# Nanobody substitutions against a Pseudomonas tetratricopeptide repeat protein

The target is a tetratricopeptide repeat protein from Pseudomonas: MRFLLVLLVAGSMVGCTRWSMNHHLNSAYRAYDQGNCEAVMLELSEVDRESRNRPYIWPQTAMMRGLCLERTKFYLDAGQTYQWIINEFPKSEWAYRAKARIETLRILKFIPGPANNQAITTLPGTI

The starting nanobody, numbered sequentially along its chain: QVQLVESGGGVVQTGDSLMLSCTVSGHTFKSPNSGWFRQTPRKQREFVAAIKSFNNETIYGNSVKGRFTVSRDNAKNMVYLRMNSLKPEDTAVYFCAVSRMPFLAVSDEDVYDYWGQGTQVTVSS

Backbone model:
């Protein structure tokens, strides 16, 4: 009796977590379209908490973080986020997109190139 | 099956240095978030230090900042905690932990997926 009740509650919580995760993910996309990267980061934090057992979501949320870091001119952090996607999910569509973003940032000199990994002594937004 | 094993604990004197090691085996991630926590019998587990997955940023608890250094060697699957200028207040069981999800707050013990068994550090006056 108690064992069955525990299983039913656990099953319900798993289903609610997936619905909540998708709600927050959709909210993050809406916030991104509105140019509100602060709201994006808040919604993605909820997605991250609810996706710990769903690694297939992680390159998607990481990509959105990288795009917001890029939009807010934190280019080193954006590049590191994109590189993480490439390293940990190399066969995903998200890795393909992250490679394109990193290459653009390198061409624009916002981050160092792969063959010359110089230490960056200035913060984003300084000359 | 991910396993974490701490080593290097022991009894030392006030002002001594000690280095803890954590061997991580069985994990599927190249560079997880790695953290160190400590606990005394009458206190809640306290955040000590962490090193982040994607940018190698290190974060320290206020009571250890400037004295402790966290580092890692991903090729060896090792995480380290160098503890300098040890005080009696640093006496605790020290635990290493890893989190696969890279974007959660590393000072929050609830975000860590795997934990070691702990190693005792005792600092005598």
């Amino acid at each position: 009796m108690r064992f069955l009740l525990v299983l039913l509650v656990a099953g319900s919580m798993v289903g609610c977590t997936r619905w909540s995760m998708n709600h927050h993910l959709n909210s993050a996309y809406r916030a991104y379209d509105q140019g509100n990267c602060e709201a994006v980061m808040l919604e993605l934090s909820e997605v991250d908490r609810e996706s710990r057992n769903r690694p297939y979501i992680w390159p998607q949320t990481a990509m959105m973080r990288g795009l917001c870091l890029e939009r807010t001119k934190f280019y080193l952090d954006a590049g590191q986020t994109y590189q993480w996607i490439i390293n940990e999910f190399p066969k995903s569509e998200w890795a393909y997109r992250a490679k394109a973003r990193i290459e653009t940032l390198r061409i624009l000199k916002f981050i160092p190139g792969p063959a010359n990994n110089q230490a960056i002594t200035t913060l984003p937004g300084t000359i | 099956q991910v396993q974490l094993v701490e080593s290097g604990g022991g009894v030392v004197q006030t002002g001594d240095s000690l280095m803890l090691s954590c061997t991580v085996s069985g994990h599927t991630f190249k560079s997880p978030n790695s953290g160190w926590f400590r606990q005394t019998p009458r206190k809640q587990r306290e955040f000590v230090a962490a090193i982040k997955s994607f940018n190698n940023e290190t974060i320290y608890g206020n009571s250890v900042k400037g004295r402790f250094t966290v580092s890692r060697d991903n090729a060896k699957n090792m995480v380290y905690l160098r503890m300098n200028s040890l005080k009696p207040e640093d006496t605790a069981v020290y635990f290493c932990a890893v989190s696969r999800m890279p974007f959660l707050a590393v000072s929050d013990e609830d975000v860590y997926d795997y934990w070691g068994q702990g190693t005792q550090v005792t600092v005598s006056s």

All structures and binding effects here are computed, not measured.

## Step 1: F103N

The binder's Phe103, in CDR3, rests against the target's Asp48, Ala62 and Arg65. What is the predicted net effect of F103N on binding?

A net loss. The variant cannot be placed reliably on the target, perhaps because a small amide cannot replace the ring's broad surface. The starting design remains the template for the next substitution.

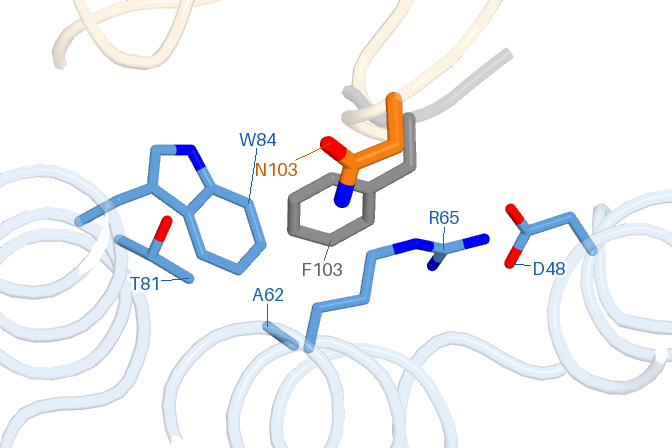
F103N with target Asp48, Ala62 and Arg65, the old side chain in gray, the new in orange and target residues in blue. The close-ups each come from a single predicted structure, whose polar contacts are dashed; the text counts only contacts that most of the models share.

## Step 2: F54L

Phe54, in CDR2, lies against the target's Gln80 and Trp84. Is the binder predicted to be worse after F54L?

No, it is far better, and becomes the template. Leu54 keeps only the Trp84 contact. Leucine may fit that indole more comfortably, though the contacts do not explain so large a gain.

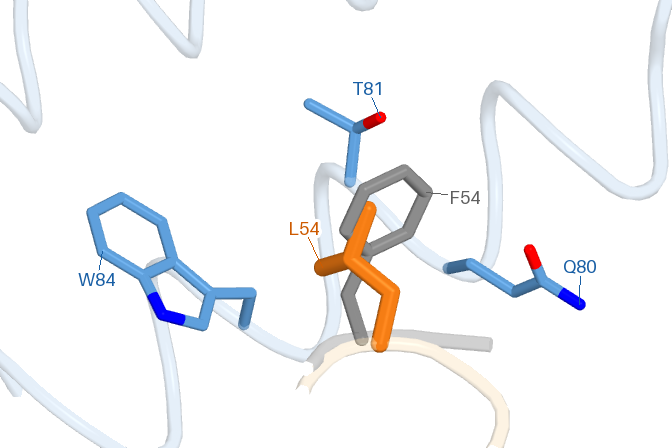
F54L with target Gln80, Thr81 and Trp84.

## Step 3: M101N

Met101, in CDR3, presses on the target's Asp48 and Trp58. Does M101N push predicted affinity up or down?

Up, and it is carried forward. Asn101 keeps both contacts and adds a hydrogen bond to Asp48, although binder Phe103 leaves Asp48 and binder Val111 loses its backbone bond to target Arg52. A short amide probably suits the spot beside this carboxylate.

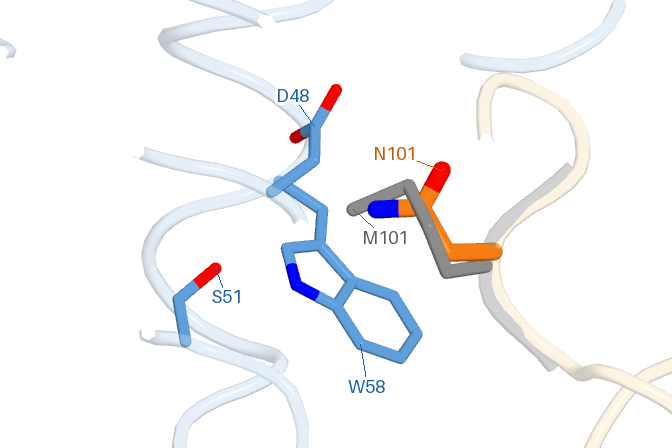
M101N with target Asp48, Ser51 and Trp58.

## Step 4: N56G

Asn56, in CDR2, has no lasting contact with the target. What is the likely effect of N56G?

No real change in predicted binding, so the template stands. Glycine makes no stable contact either, suggesting that this side chain contributes little.

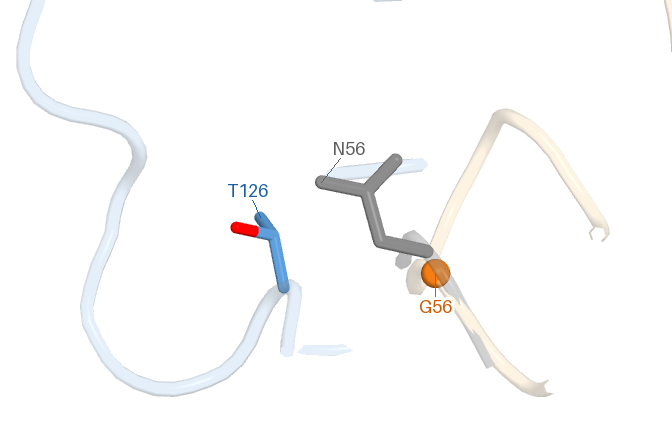
N56G with target Thr126.

## Step 5: S34M/S53G/N55G/D108E

In the template, Ser34 and Ser53 have no firm target contact, Asn55 grazes the target's Gln80, and Asp108 forms a salt bridge with its Arg49. Would a colleague be right to expect poorer binding from S34M/S53G/N55G/D108E?

No, predicted binding is stronger, and all four enter the template. Met34 and Gly53 remain unengaged, Gly55 brushes Gln80 and Thr121, and Glu108 keeps the bridge. Binder Asp110 now also pairs with Arg49, and binder Phe29 reaches target Pro55. These additions may explain the gain, but no single substitution can be credited.

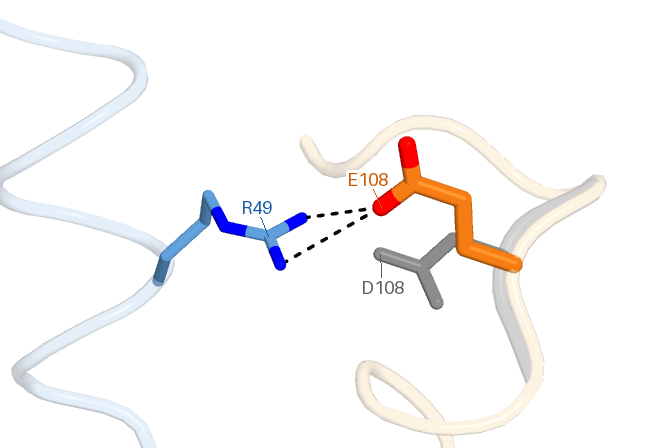
D108E with target Arg49.

## Step 6: N56G/N101F/S107T/E108D

Asn56 and Ser107 lack stable contacts, Asn101 bonds to the target's Asp48 and lies against Trp58, and Glu108 pairs with its Arg49. What net effect is predicted for N56G/N101F/S107T/E108D?

A large loss, so the set is dropped. Phe101 touches Asp48, Trp58 and Trp84 without the hydrogen bond. Asp108 keeps its bridge, Gly56 skims target Leu123 and Pro124, and Thr107 stays unengaged. The binder's Phe29 and Asp110 lose Pro55 and Arg49, respectively. A bulky ring beside Asp48 is a plausible, though unisolated, cause.

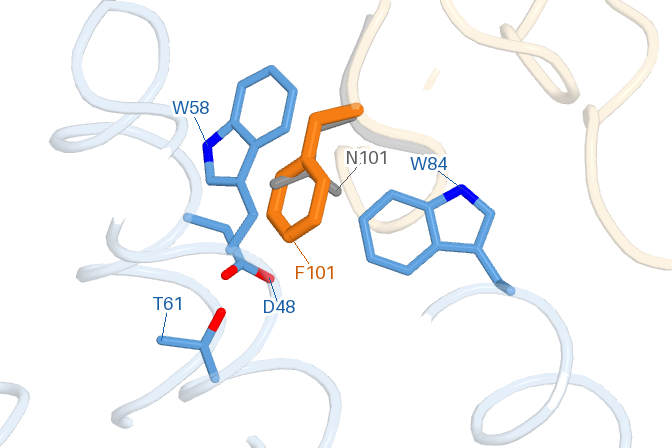
N101F with target Asp48, Trp58, Thr61 and Trp84.

## Step 7: N101M

Asn101 sits against the target's Asp48 and Trp58, hydrogen bonding to the former. Is the binder predicted to be worse than the template after N101M?

Yes, so asparagine stays. Methionine touches both residues but loses the bond, and binder Phe29 leaves target Pro55. As in step 3, the shorter, polar side chain seems the better match.

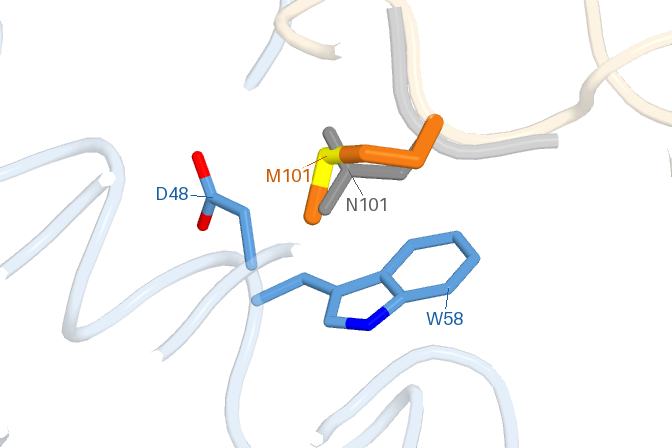
N101M with target Asp48 and Trp58.

## Step 8: P102L

Pro102, in CDR3, rests on the target's Trp84. Which way does P102L move predicted affinity?

Sharply down, and proline is retained. Leu102 still meets Trp84, but binder Leu54 no longer does. The binder's Phe29 also loses target Pro55, and its Lys30 loses a hydrogen bond to the target's Asn87 backbone. Proline's rigid ring probably holds CDR3 in a shape that lets the other loops settle.

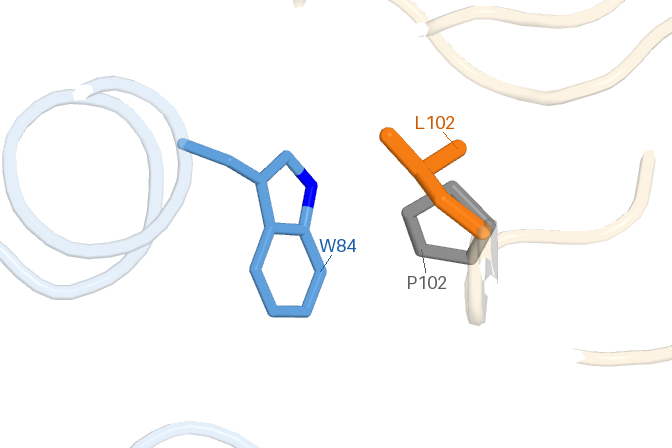
P102L with target Trp84.

## Step 9: F29K/S31H/N101Q/D110Y

Phe29, in CDR1, nestles among the target's Pro55, Trp58, Glu88 and Phe89. Ser31 makes a backbone hydrogen bond with target Glu88, Asn101 bonds to target Asp48, and Asp110 engages target Arg49 and Arg52. What is F29K/S31H/N101Q/D110Y likely to do?

The prediction is a large loss of binding, with no dependable pose, and the template stands. Putting a charge in a largely hydrophobic patch and removing an acid from the arginines could both hurt, but their effects cannot be separated.

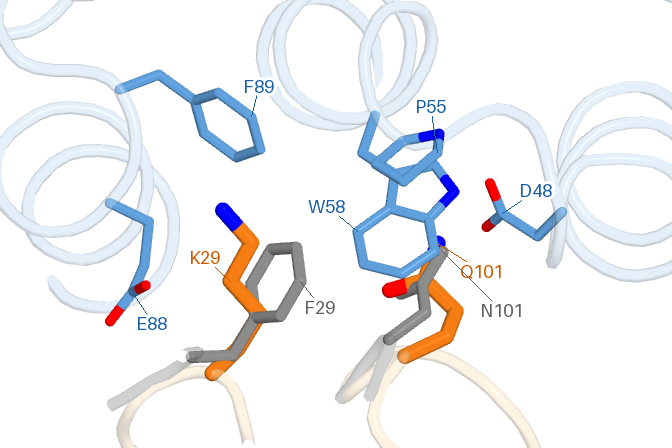
F29K and N101Q with target Asp48, Pro55, Trp58, Glu88 and Phe89.

## Step 10: K30H/S31A/G55Y/F103Y

Lys30 hydrogen bonds with the target's Asn87 and Glu88, and Ser31 with Glu88. Gly55 brushes target Gln80 and Thr121, while Phe103 covers target Ala62, Arg65, Thr81 and Trp84. Is a colleague right to expect K30H/S31A/G55Y/F103Y to bind more poorly?

Yes, far more poorly in the prediction, and nothing is kept. The binder shifts: both new tyrosines hydrogen bond to Thr81, His30 makes backbone bonds with Trp84 and Glu88, and Ala31 only grazes Trp84. Binder Phe29 loses target Pro55, Trp58 and Glu88, which the new bonds apparently cannot offset.

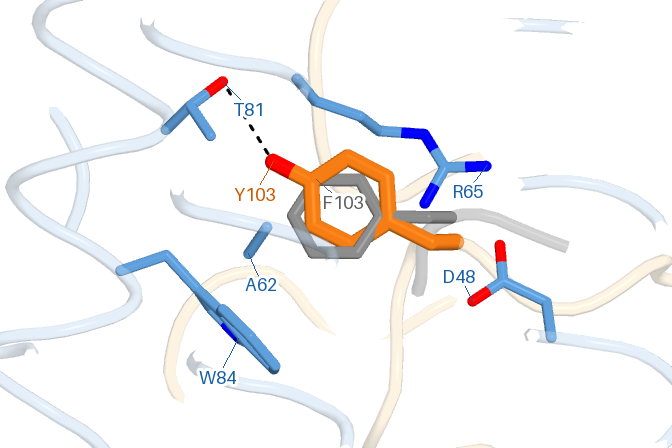
F103Y with target Asp48, Ala62, Arg65, Thr81 and Trp84.

## Step 11: N56D

Asn56 has no persistent partner on the target. What is the computed net effect of N56D on binding?

Essentially none, and the template is unchanged. Aspartate finds no partner either, so this position seems to tolerate a negative charge as it does glycine.

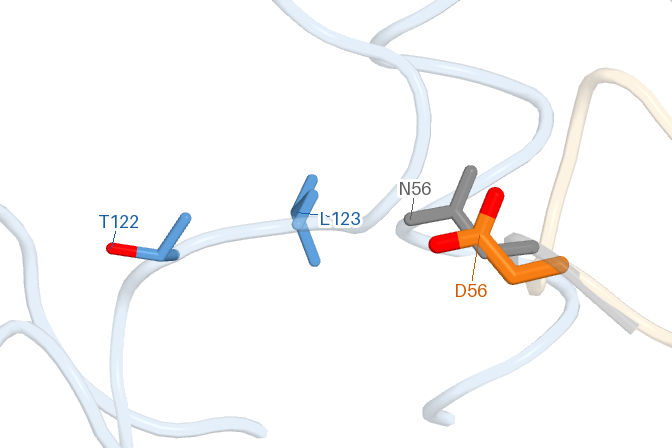
N56D with target Thr122 and Leu123.

## Step 12: L54I/N101I/L104F/D110Q

Leu54 touches the target's Trp84, and Asn101 its Asp48 and Trp58. Leu104 lies along target Asp48, Arg49 and Arg52, and Asp110 engages both arginines. Is the binder predicted to be worse after L54I/N101I/L104F/D110Q?

Yes, much worse, so the template stays. In a shifted pose, Ile54 moves to target Asp77, Gln80 and Thr81, Ile101 leaves Asp48, and Phe104 trades Arg49 for Trp58. Gln110 has no salt bridge, and binder Phe29 loses most of its patch. Lost polar pairing and altered shapes may both contribute.

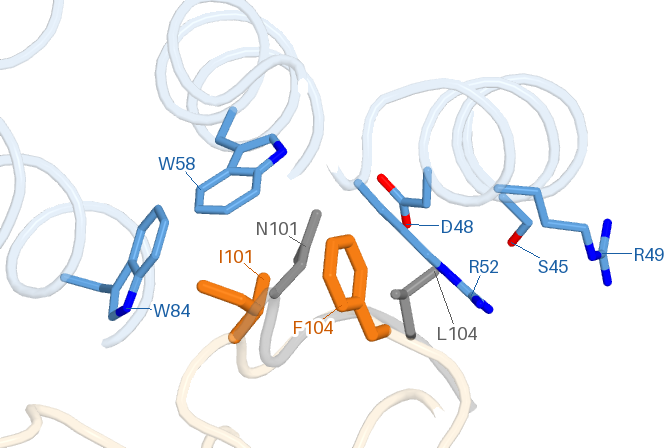
L104F and N101I with target Ser45, Asp48, Arg49, Arg52, Trp58 and Trp84.

## Step 13: N101Q

Asn101 hydrogen bonds to the target's Asp48 and touches its Trp58. Does N101Q alone raise or lower predicted affinity?

It lowers it greatly, and is discarded. Gln101 makes the same contacts, bond included, so they do not explain the drop. The extra methylene may strain the fit, implying that length matters as well as the amide.

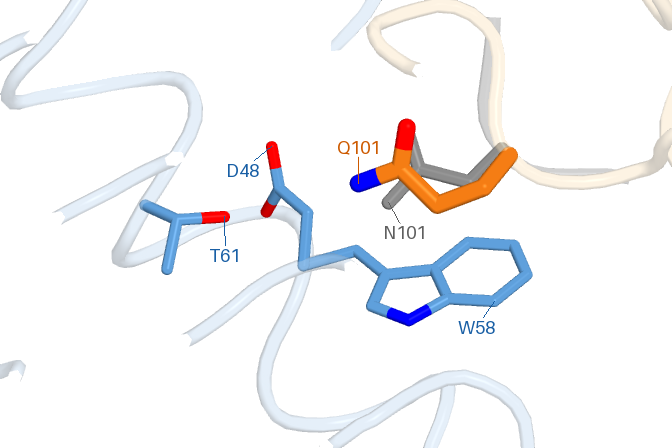
N101Q with target Asp48, Trp58 and Thr61.

## Step 14: G55T/P102F/F103I/D113E

Gly55 lightly touches the target's Gln80 and Thr121, Pro102 and Phe103 share its Trp84, and Asp113 forms a salt bridge with its Arg52. What is the likely effect of G55T/P102F/F103I/D113E?

A large predicted loss, leaving the template in place. No trustworthy pose emerges. Steps 1 and 8 make the loss of Phe103 and Pro102 suspect, though neither is isolated here.

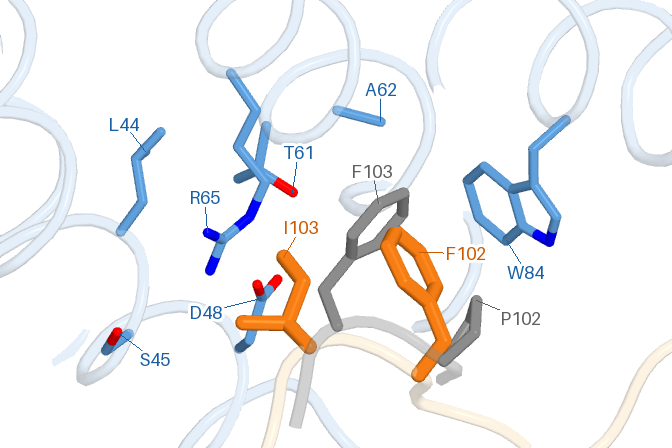
F103I and P102F, laid onto the template's pose, with target Asp48, Ala62, Arg65 and Trp84.

## Step 15: L104G

Leu104, in CDR3, leans on the target's Asp48, Arg49 and Arg52. Should we agree with a colleague who expects L104G to bind more poorly?

Yes, predicted binding falls, and leucine stays. Glycine makes no lasting contact. Binder Phe29 exchanges target Pro55 for Trp84, and binder Lys30 loses its bond to target Asn87. Leucine probably supplies useful packing against the carbon stems of the charged side chains.

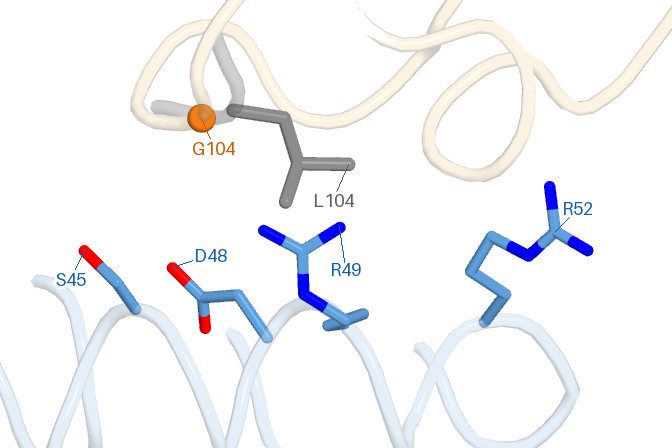
L104G with target Ser45, Asp48, Arg49 and Arg52.

## Step 16: R100L

Arg100, in CDR3, hydrogen bonds to the backbone of the target's Arg52 and lies on its Trp58. What net effect on binding is predicted for R100L?

No appreciable effect, so the template keeps arginine. Leu100 loses the bond but still touches Trp58, suggesting that the bond and charge are dispensable.

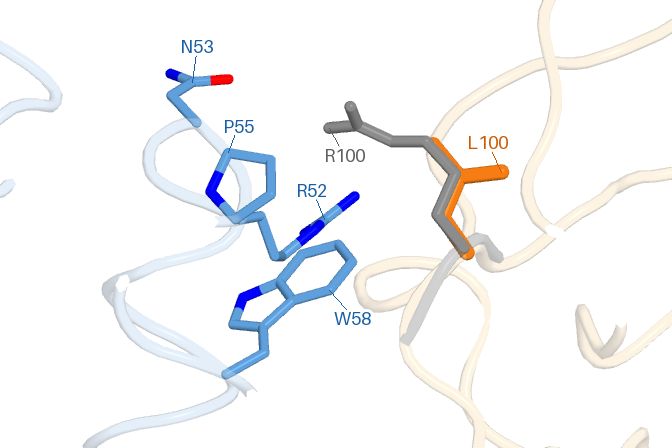
R100L with target Arg52, Asn53, Pro55 and Trp58.

## The final design

The best design overall is the template from step 5, carrying S34M/S53G/F54L/N55G/M101N/D108E. It has a confidently modelled interface and is predicted to bind far better than the start.

Its sequence is: QVQLVESGGGVVQTGDSLMLSCTVSGHTFKSPNMGWFRQTPRKQREFVAAIKGLGNETIYGNSVKGRFTVSRDNAKNMVYLRMNSLKPEDTAVYFCAVSRNPFLAVSEEDVYDYWGQGTQVTVSS

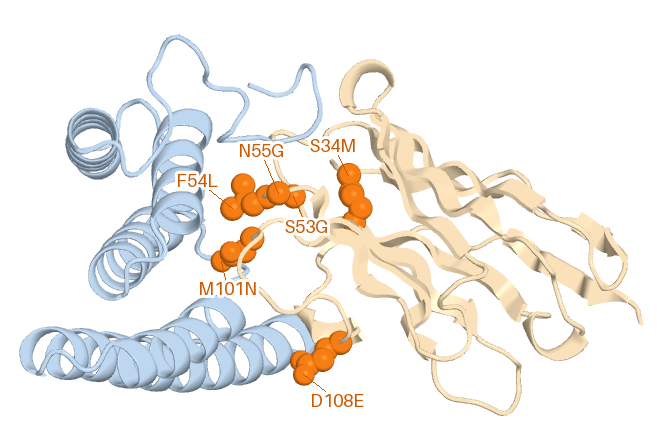
The final complex, with the target pale blue, the binder pale orange and side chains that differ from the start as orange spheres.

## What this target wants

The predictions favor hydrophobic packing around the target's Trp84, supplied by the binder's Leu54, rigid Pro102 and aromatic Phe103. Beside target Asp48, they favor the short amide of binder Asn101 over methionine or glutamine, with binder Leu104 packing nearby.

The best model also seats binder Phe29 against target Pro55, Trp58, Glu88 and Phe89, and meets target Arg49 and Arg52 with acids at binder positions 108, 110 and 113. These roles are less certain, since those positions change only in combinations.

Binder positions 56 and 100 tolerate the substitutions tried. The predictions argue against lengthening residue 101, replacing Pro102, shrinking residues 103 or 104, and accepting new contacts that come with dislodging Phe29.